Target, the NIF system FeS cluster assembly NifU N-terminal domain-containing protein from bacteria: MNMESMYQEVILDHYKNPQHAGLREPHDCEVHHVNPSCGDELTLRVKLSGDGSTVEDVSYEAEGCSISQASTSVMAEEVIGLKVEDAMAKLEDFEKMITSRGKYEGDEDLIGDGIAFSGVAKYPARVKCALLGWKAFQAATAEALEEK

Starting minibinder: NKILEIKLLFILDIIDQIERTIKYGKRYPPGSEEYKKHYEERIKPGFEEMEDRIKKYLDEYKASQ

This is the structural model for those sequences.
């Protein structure tokens, strides 16, 4: 099995077994994001700690391609339980990888299973799909922090 | 069988690309700026991706002959 097949297996597993899916309460902010290029949709909720420093929960409902759903599952798995700044560092590395047109493979220590999407980065059609959940998380977290 | 499931996921990706092409053709009139943007950002590169992935499978098949 080559590296590309191993990455596709990770994507398949997250698509079939989405982590942390389903809208949950309590939440601090809910956002609705639509990828205007492909029409993928996501409703995402974030719950922060009382002082806003830690991501306590992320929940979502997604409609979209295999890439957007699997990427959102990876994002939720990576950011729950972390300090907001550490979650944003993961987002920055993932976005750097996915927008690199395949030139940057990502840092596994930062993004874990997210490196499986490095092969997707060479396909321009998939970039916004892969970022949908991560950008929704960023927006919901920023809004939740403004309200504290 | 993970190898088979991975190939089925690729087939689902192809179906998804076709469905999106039809959906966007109904949503935005041909010739509009909205359609042109969606075509250049998603429809065209989506089919280019499918062509690339199909070519890889064909090359692997030919190499196994």
């Amino acid at each position: 099995m080559n590296m590309e097949s191993m990455y596709q297996e990770v994507i398949l597993d997250h698509y079939k077994n989405p982590q942390h899916a389903g809208l949950r309460e309590p939440h601090d902010c809910e956002v609705h994001h639509v990828n205007p290029s492909c029409g993928d949709e996501l409703t995402l909720r974030v719950k922060l700690s009382g002082d806003g420093s830690t991501v306590e929960d992320v929940s979502y409902e997604a409609e979209g391609c295999s890439i957007s759903q699997a990427s959102t599952s990876v994002m939720a798995e990576e950011v729950i339980g972390l300090k907001v700044e550490d979650a944003m560092a993961k987002l920055e590395d993932f976005e750097k990888m996915i927008t690199s047109r395949g030139k940057y493979e990502g840092d596994e220590d930062l993004i874990g299973d997210g490196i499986a999407f490095s092969g997707v980065a060479k396909y321009p059609a998939r970039v916004k799909c892969a970022l949908l959940g991560w950008k929704a998380f960023q927006a919901a977290t920023a809004e939740a922090l403004e309200e504290k | 069988n993970k190898i088979l499931e991975i190939k089925l996921l690729f087939i689902l990706d192809i179906i998804d690309q076709i469905e999106r092409t039809i959906k966007y053709g109904k949503r935005y009139p041909p010739g509009s700026e909205e359609y042109k943007k969606h075509y250049e950002e998603r429809i065209k590169p989506g089919f280019e991706e499918m062509e690339d992935r199909i070519k890889k499978y064909l090359d692997e098949y030919k190499a196994s002959q």

Every structure and binding outcome here is a computed prediction, and none has been measured.

## Mutant 1: E5N

Assume E5N is introduced into the starting binder, the initial working design. Is binding predicted to drop?

Prediction: Yes, sharply. Glu5, on the binder's first helix, forms a salt bridge with target Lys16. With the shorter, neutral asparagine, the binder cannot be placed reliably on the target, which suggests that this charge pair matters.

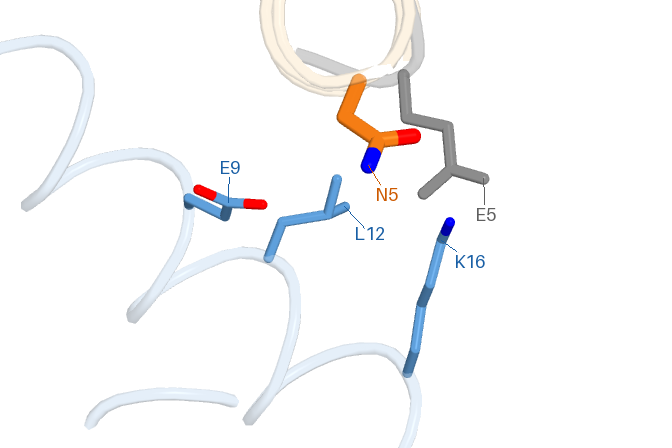
E5N beside target Glu9, Leu12 and Lys16, with the old side chain gray, the new one orange and target residues blue. Only one of the repeated predictions is pictured each time, with dashes for its possible hydrogen bonds; some don't hold up in repeat predictions, and the text doesn't count them.

## Mutant 2: I14T

True or false: with I14T, the binder is predicted to bind less well than the working design.

Prediction: False; it is expected to bind better. Ile14, on the binder's first helix, has no stable target contact, whereas threonine hydrogen-bonds to target Arg126. That bond may explain the gain, along with new contacts elsewhere, such as binder Lys7 with target Gln8. I14T joins the working design.

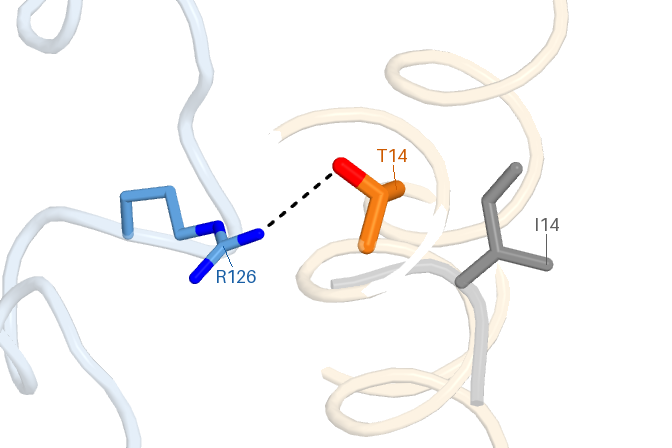
I14T beside target Arg126.

## Mutant 3: D13K

Does the D13K mutant lose predicted affinity for the target?

Prediction: Yes, a great deal. Asp13, on the binder's first helix, hydrogen-bonds to the backbone and side chain of target Ser66 and forms a salt bridge with target Arg126. Lysine yields no trustworthy complex, plausibly because its positive charge repels the arginine.

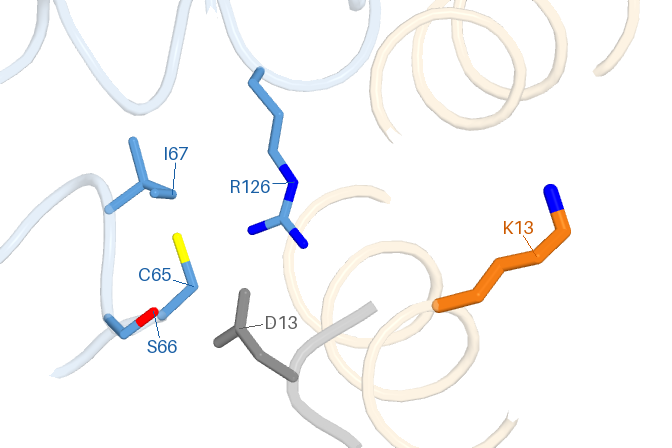
D13K overlaid on the earlier design's pose, with target Ser66 and Arg126.

## Mutant 4: I6L

Is the I6L mutant modelled as a poorer binder than the working design?

Prediction: Yes, a poorer one. Ile6, on the binder's first helix, rests against target Gln8, Glu9 and Leu12. Leucine keeps only the Glu9 contact, and hydrogen bonds from binder Lys7 to target Ser5 and binder Tyr57 to target Gln8 disappear. The two side chains are equal in size, so branching probably governs the fit.

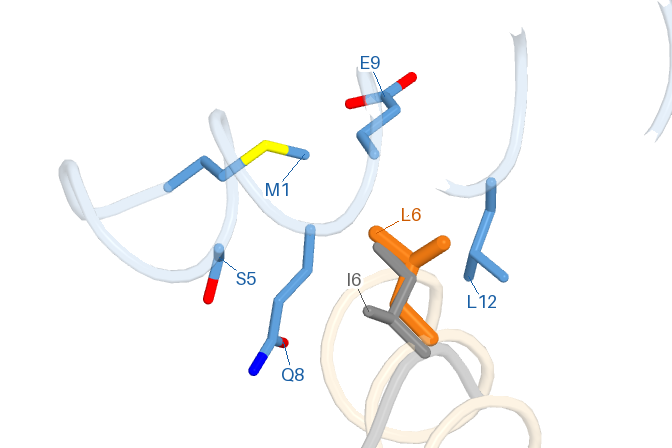
I6L near target Gln8, Glu9 and Leu12.

## Mutant 5: Y24T

Rank Y24T against the working design: which is expected to bind more strongly?

Prediction: The working design. Tyr24, on the binder's first helix, lies across the target loop from Pro36 to Gly39. Threonine trades that packing for a hydrogen bond to the backbone of target Ser37. Other contacts come and go, but the gains apparently cannot replace the ring's broad coverage.

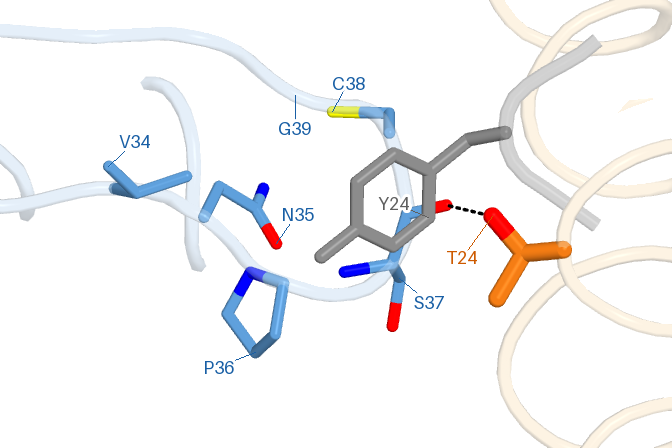
Y24T beside the target stretch from Val34 to Gly39.

## Mutant 6: E49R

Suppose the binder carries E49R. Is binding predicted to fall?

Prediction: Yes, steeply. Glu49, on the binder's second helix, sits against target Tyr123 and Arg126 and forms a salt bridge with the latter. With arginine, no dependable binding arrangement emerges, probably because attraction has turned into repulsion.

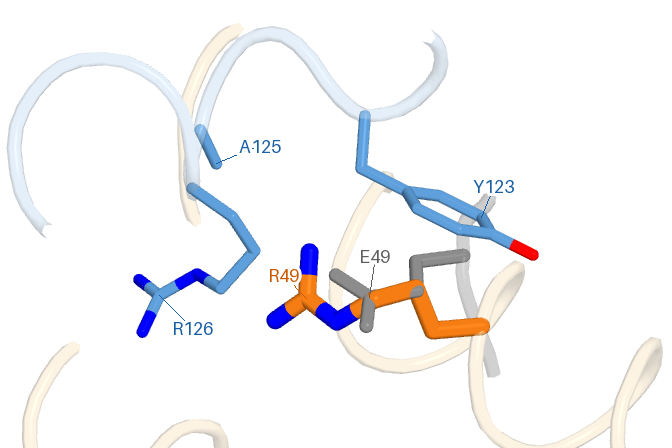
E49R with target Tyr123, Ala125 and Arg126.

## Mutant 7: E49V

True or false: E49V leaves predicted binding below that of the working design.

Prediction: True, far below. Valine cannot reproduce the salt bridge from binder Glu49 to target Arg126 and may be too short to reach target Tyr123. The binder's placement becomes uncertain, so removing the charge seems costly even without reversing it.

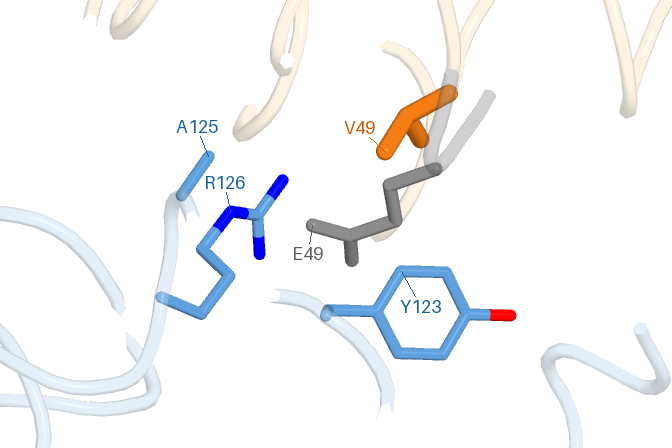
E49V near target Tyr123, Ala125 and Arg126.

## Mutant 8: K2E

Does K2E cost the binder any computed affinity?

Prediction: No, it is roughly preserved. Lys2, at the start of the binder's first helix, forms a salt bridge with target Glu9, while glutamate finds no lasting partner. A charge pair at a flexible, exposed helix end may contribute little. The working design keeps Lys2.

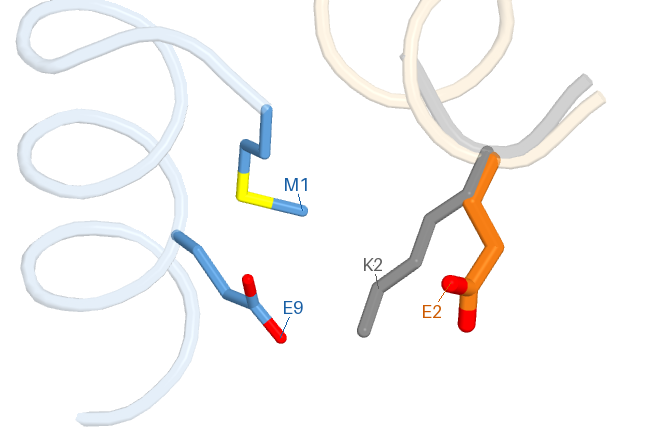
K2E beside target Met1 and Glu9.

## Mutant 9: E49D

Is E49D expected to make a poorer binder than the working design?

Prediction: Yes, a much poorer one. Aspartate keeps the charge of binder Glu49 but is one carbon shorter, and no convincing complex results. Contact with target Tyr123 and Arg126 may require glutamate's reach, and aspartate is also less favorable in a helix.

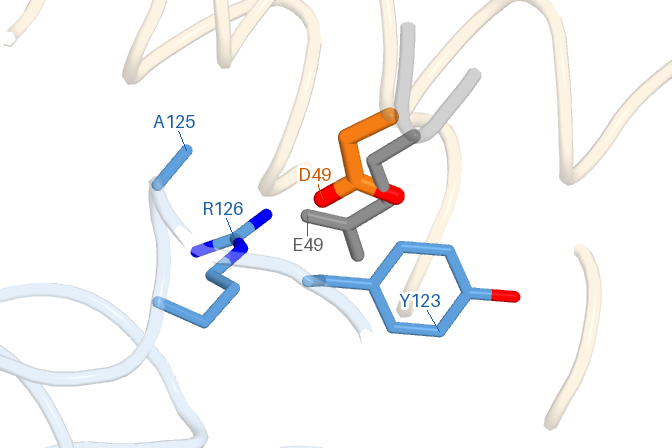
E49D alongside target Tyr123, Ala125 and Arg126.

## Mutant 10: R42P

Which is predicted to bind more strongly, the R42P mutant or the working design?

Prediction: The working design, by a wide margin. Arg42, on the binder's second helix, touches and hydrogen-bonds to target Ser37, though it lies near the like charge of target Lys128. Proline leaves the bound position unresolved. It cannot donate a hydrogen bond and may distort the helix.

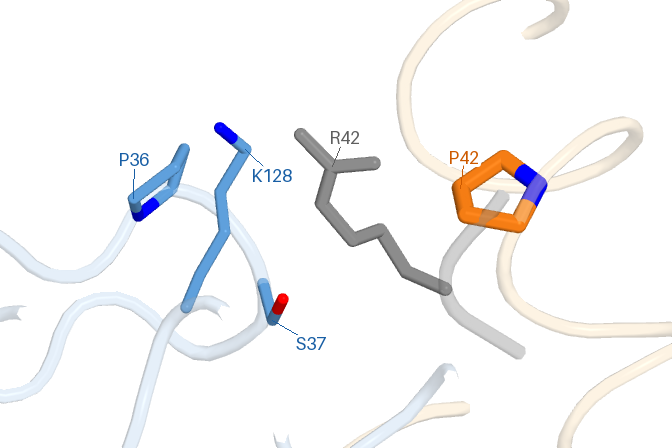
R42P overlaid on the earlier design's pose, with target Pro36, Ser37 and Lys128.

## Mutant 11: D13E

Assume D13E is introduced. Is binding predicted to drop?

Prediction: Yes, it is. Like binder Asp13, glutamate interacts with target Ser66 and Arg126, but it misses the serine's backbone. Binder Thr14 also loses its hydrogen bond to target Arg126, and binder Lys7 loses those to target Ser5 and Gln8. The extra length seems to disturb a closely fitted network.

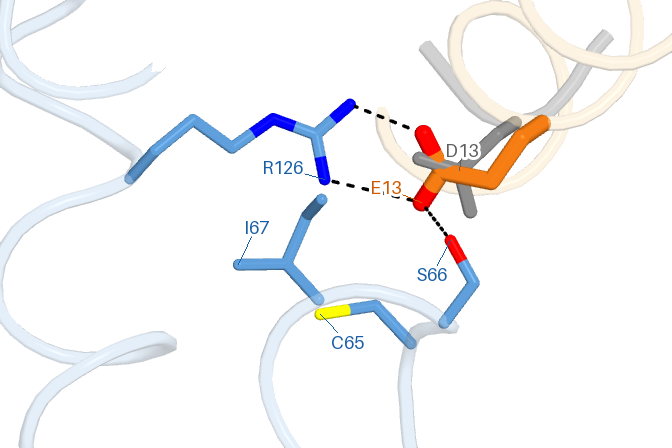
D13E with target Cys65, Ser66, Ile67 and Arg126.

## Mutant 12: E49L

True or false: with E49L, modelled binding falls short of the working design's.

Prediction: True, far short. Leucine suits a helix and could in principle pack against target Tyr123 as binder Glu49 does, yet the mutant has no reliable fit to the target. Hydrophobic bulk appears to be no substitute for the salt bridge to target Arg126.

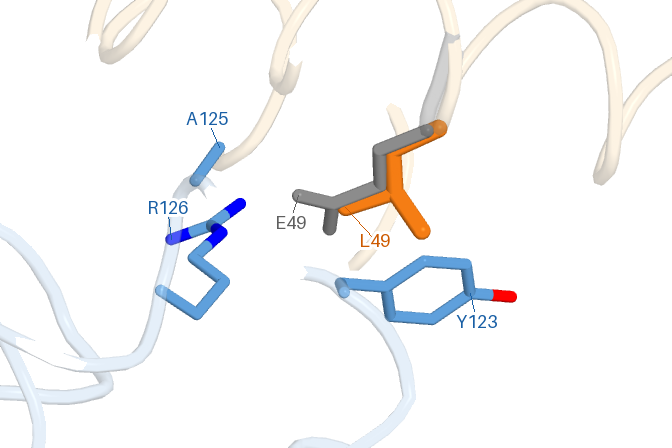
E49L superimposed on the earlier design's pose, with target Tyr123, Ala125 and Arg126.

## Mutant 13: T14E

Does the T14E mutant lose predicted affinity?

Prediction: Yes, heavily. Binder Thr14 hydrogen-bonds to target Arg126, so glutamate might seem to offer a salt bridge. Instead, no well-defined complex emerges. The new side chain may be too large, or too close to binder Asp13 and Glu49, two acids that already engage this arginine.

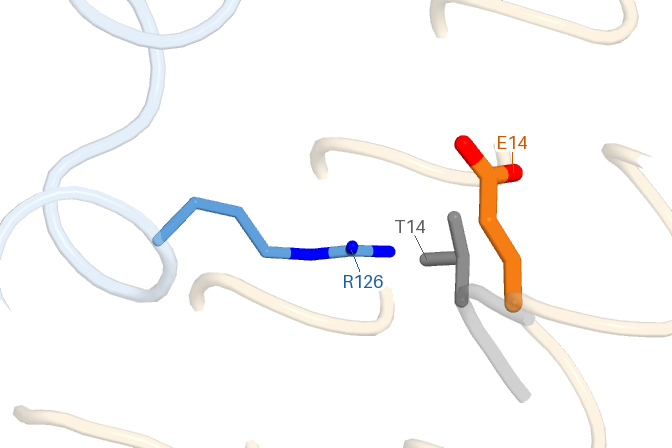
T14E next to target Arg126.

## Mutant 14: D13F

Is the D13F mutant predicted to be a poorer binder than the working design?

Prediction: Yes, far poorer. Phenylalanine can supply neither the hydrogen bonds from binder Asp13 to target Ser66 nor the salt bridge to target Arg126. The binder cannot be positioned with confidence, consistent with a bulky nonpolar ring intruding on a polar site.

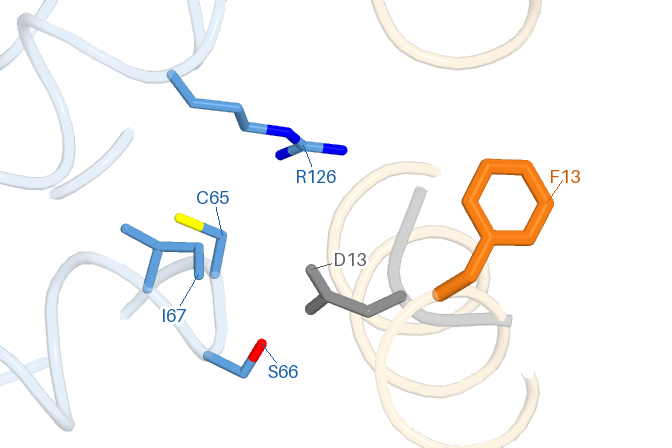
D13F among target Cys65, Ser66, Ile67 and Arg126.

## Mutant 15: T14D

Rank T14D against the working design: which has the stronger computed binding?

Prediction: The working design, by far. Aspartate is close in size to binder Thr14, which hydrogen-bonds to target Arg126, but gives no credible bound structure. Since both acids fare badly where even isoleucine allows a modelled complex, negative charge is a likelier problem than length.

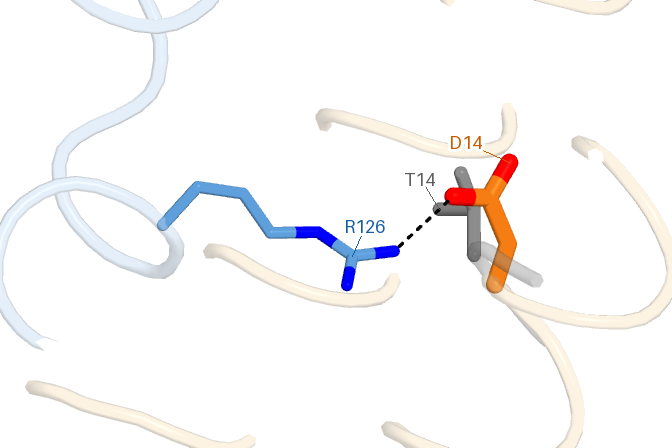
T14D near target Arg126.

## Mutant 16: L9H

Suppose L9H is introduced. Is binding predicted to drop?

Prediction: No, it is predicted to rise greatly. Leu9, on the binder's first helix, contacts only target Leu12 in the working design. Histidine keeps that contact, reaches target Tyr15 and hydrogen-bonds to target Ser66, against which binder Asp13 now also packs. A polar ring seems well suited to this border between hydrophobic and polar surface. L9H is carried forward with I14T.

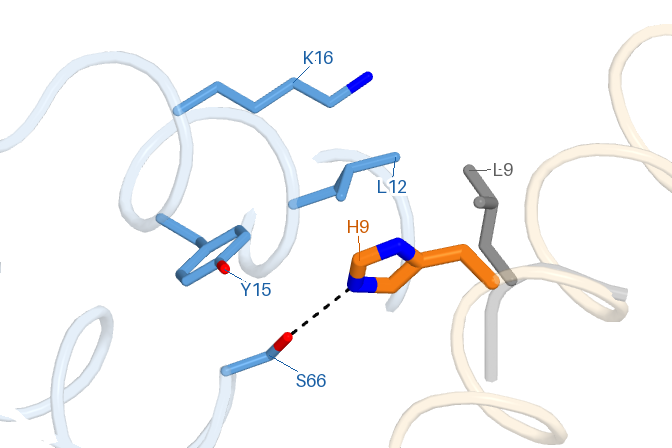
L9H with target Leu12, Tyr15, Lys16 and Ser66.

## Mutant 17: R42N

True or false: with R42N, the binder is expected to bind less well than the working design.

Prediction: False; its modelled binding improves. Like binder Arg42, asparagine touches and hydrogen-bonds to target Ser37, but it puts no positive charge near target Lys128. Relief of that repulsion probably helps, provided the hydrogen bond and helix survive, which proline would not ensure. R42N enters the working design.

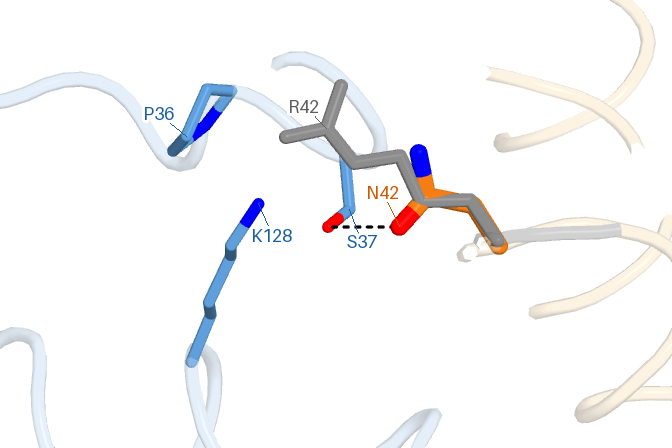
R42N beside target Pro36, Ser37 and Lys128.

## Mutant 18: D13Q

Does the D13Q mutant lose computed affinity relative to the working design?

Prediction: Yes, it does. Glutamine at binder position 13 still packs against target Ser66 and bonds to its backbone, but loses aspartate's bond to the serine side chain and its salt bridge to target Arg126. Binder His9 also loses its bond to that serine. Both charge and compactness appear to matter.

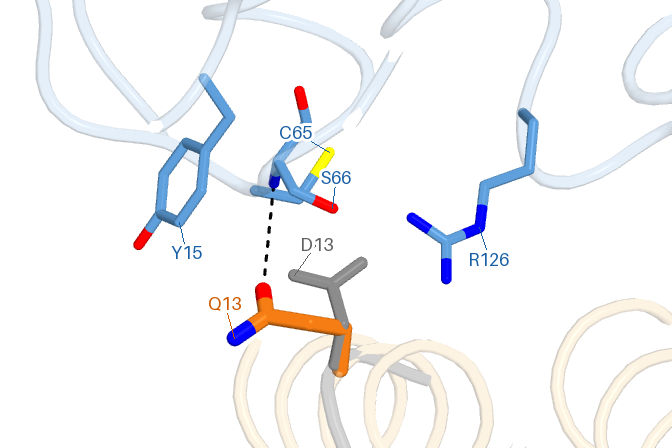
D13Q with target Tyr15, Cys65, Ser66 and Arg126.

## The resulting design

The design with the best predicted binding carries L9H, I14T and R42N and ranks far above the start: NKILEIKLHFILDTIDQIERTIKYGKRYPPGSEEYKKHYEENIKPGFEEMEDRIKKYLDEYKASQ

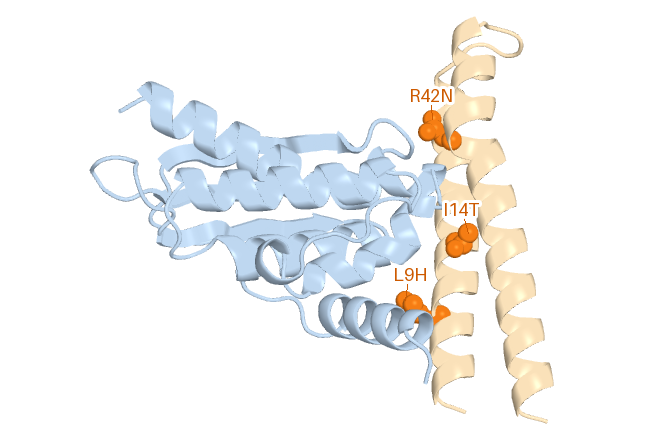
The whole final complex, with the target pale blue, the binder pale orange and side chains that differ from the start as orange spheres.

## What the target wants from a binder

The predictions favor a precise polar network around target Ser66 and Arg126. On the binder, that means a short acid at position 13, the longer glutamate at 49, a small neutral hydrogen-bonding residue such as threonine at 14, and histidine at 9 to combine packing with a hydrogen bond.

Around this center, they favor binder Ile6 against target Gln8, Glu9 and Leu12, binder Tyr24 across the target's Pro36 to Gly39 loop, and binder Glu5 within reach of target Lys16. Neutral asparagine suits binder position 42, near target Ser37 and Lys128, while binder position 2 tolerates a charge reversal.

They disfavor acids at binder position 14, proline at 42, and trading the aromatic ring at 24 for a small side chain. Every replacement tried for binder Asp13 or Glu49 lowers predicted binding, even when it keeps the charge, so side-chain length needs as much attention as charge.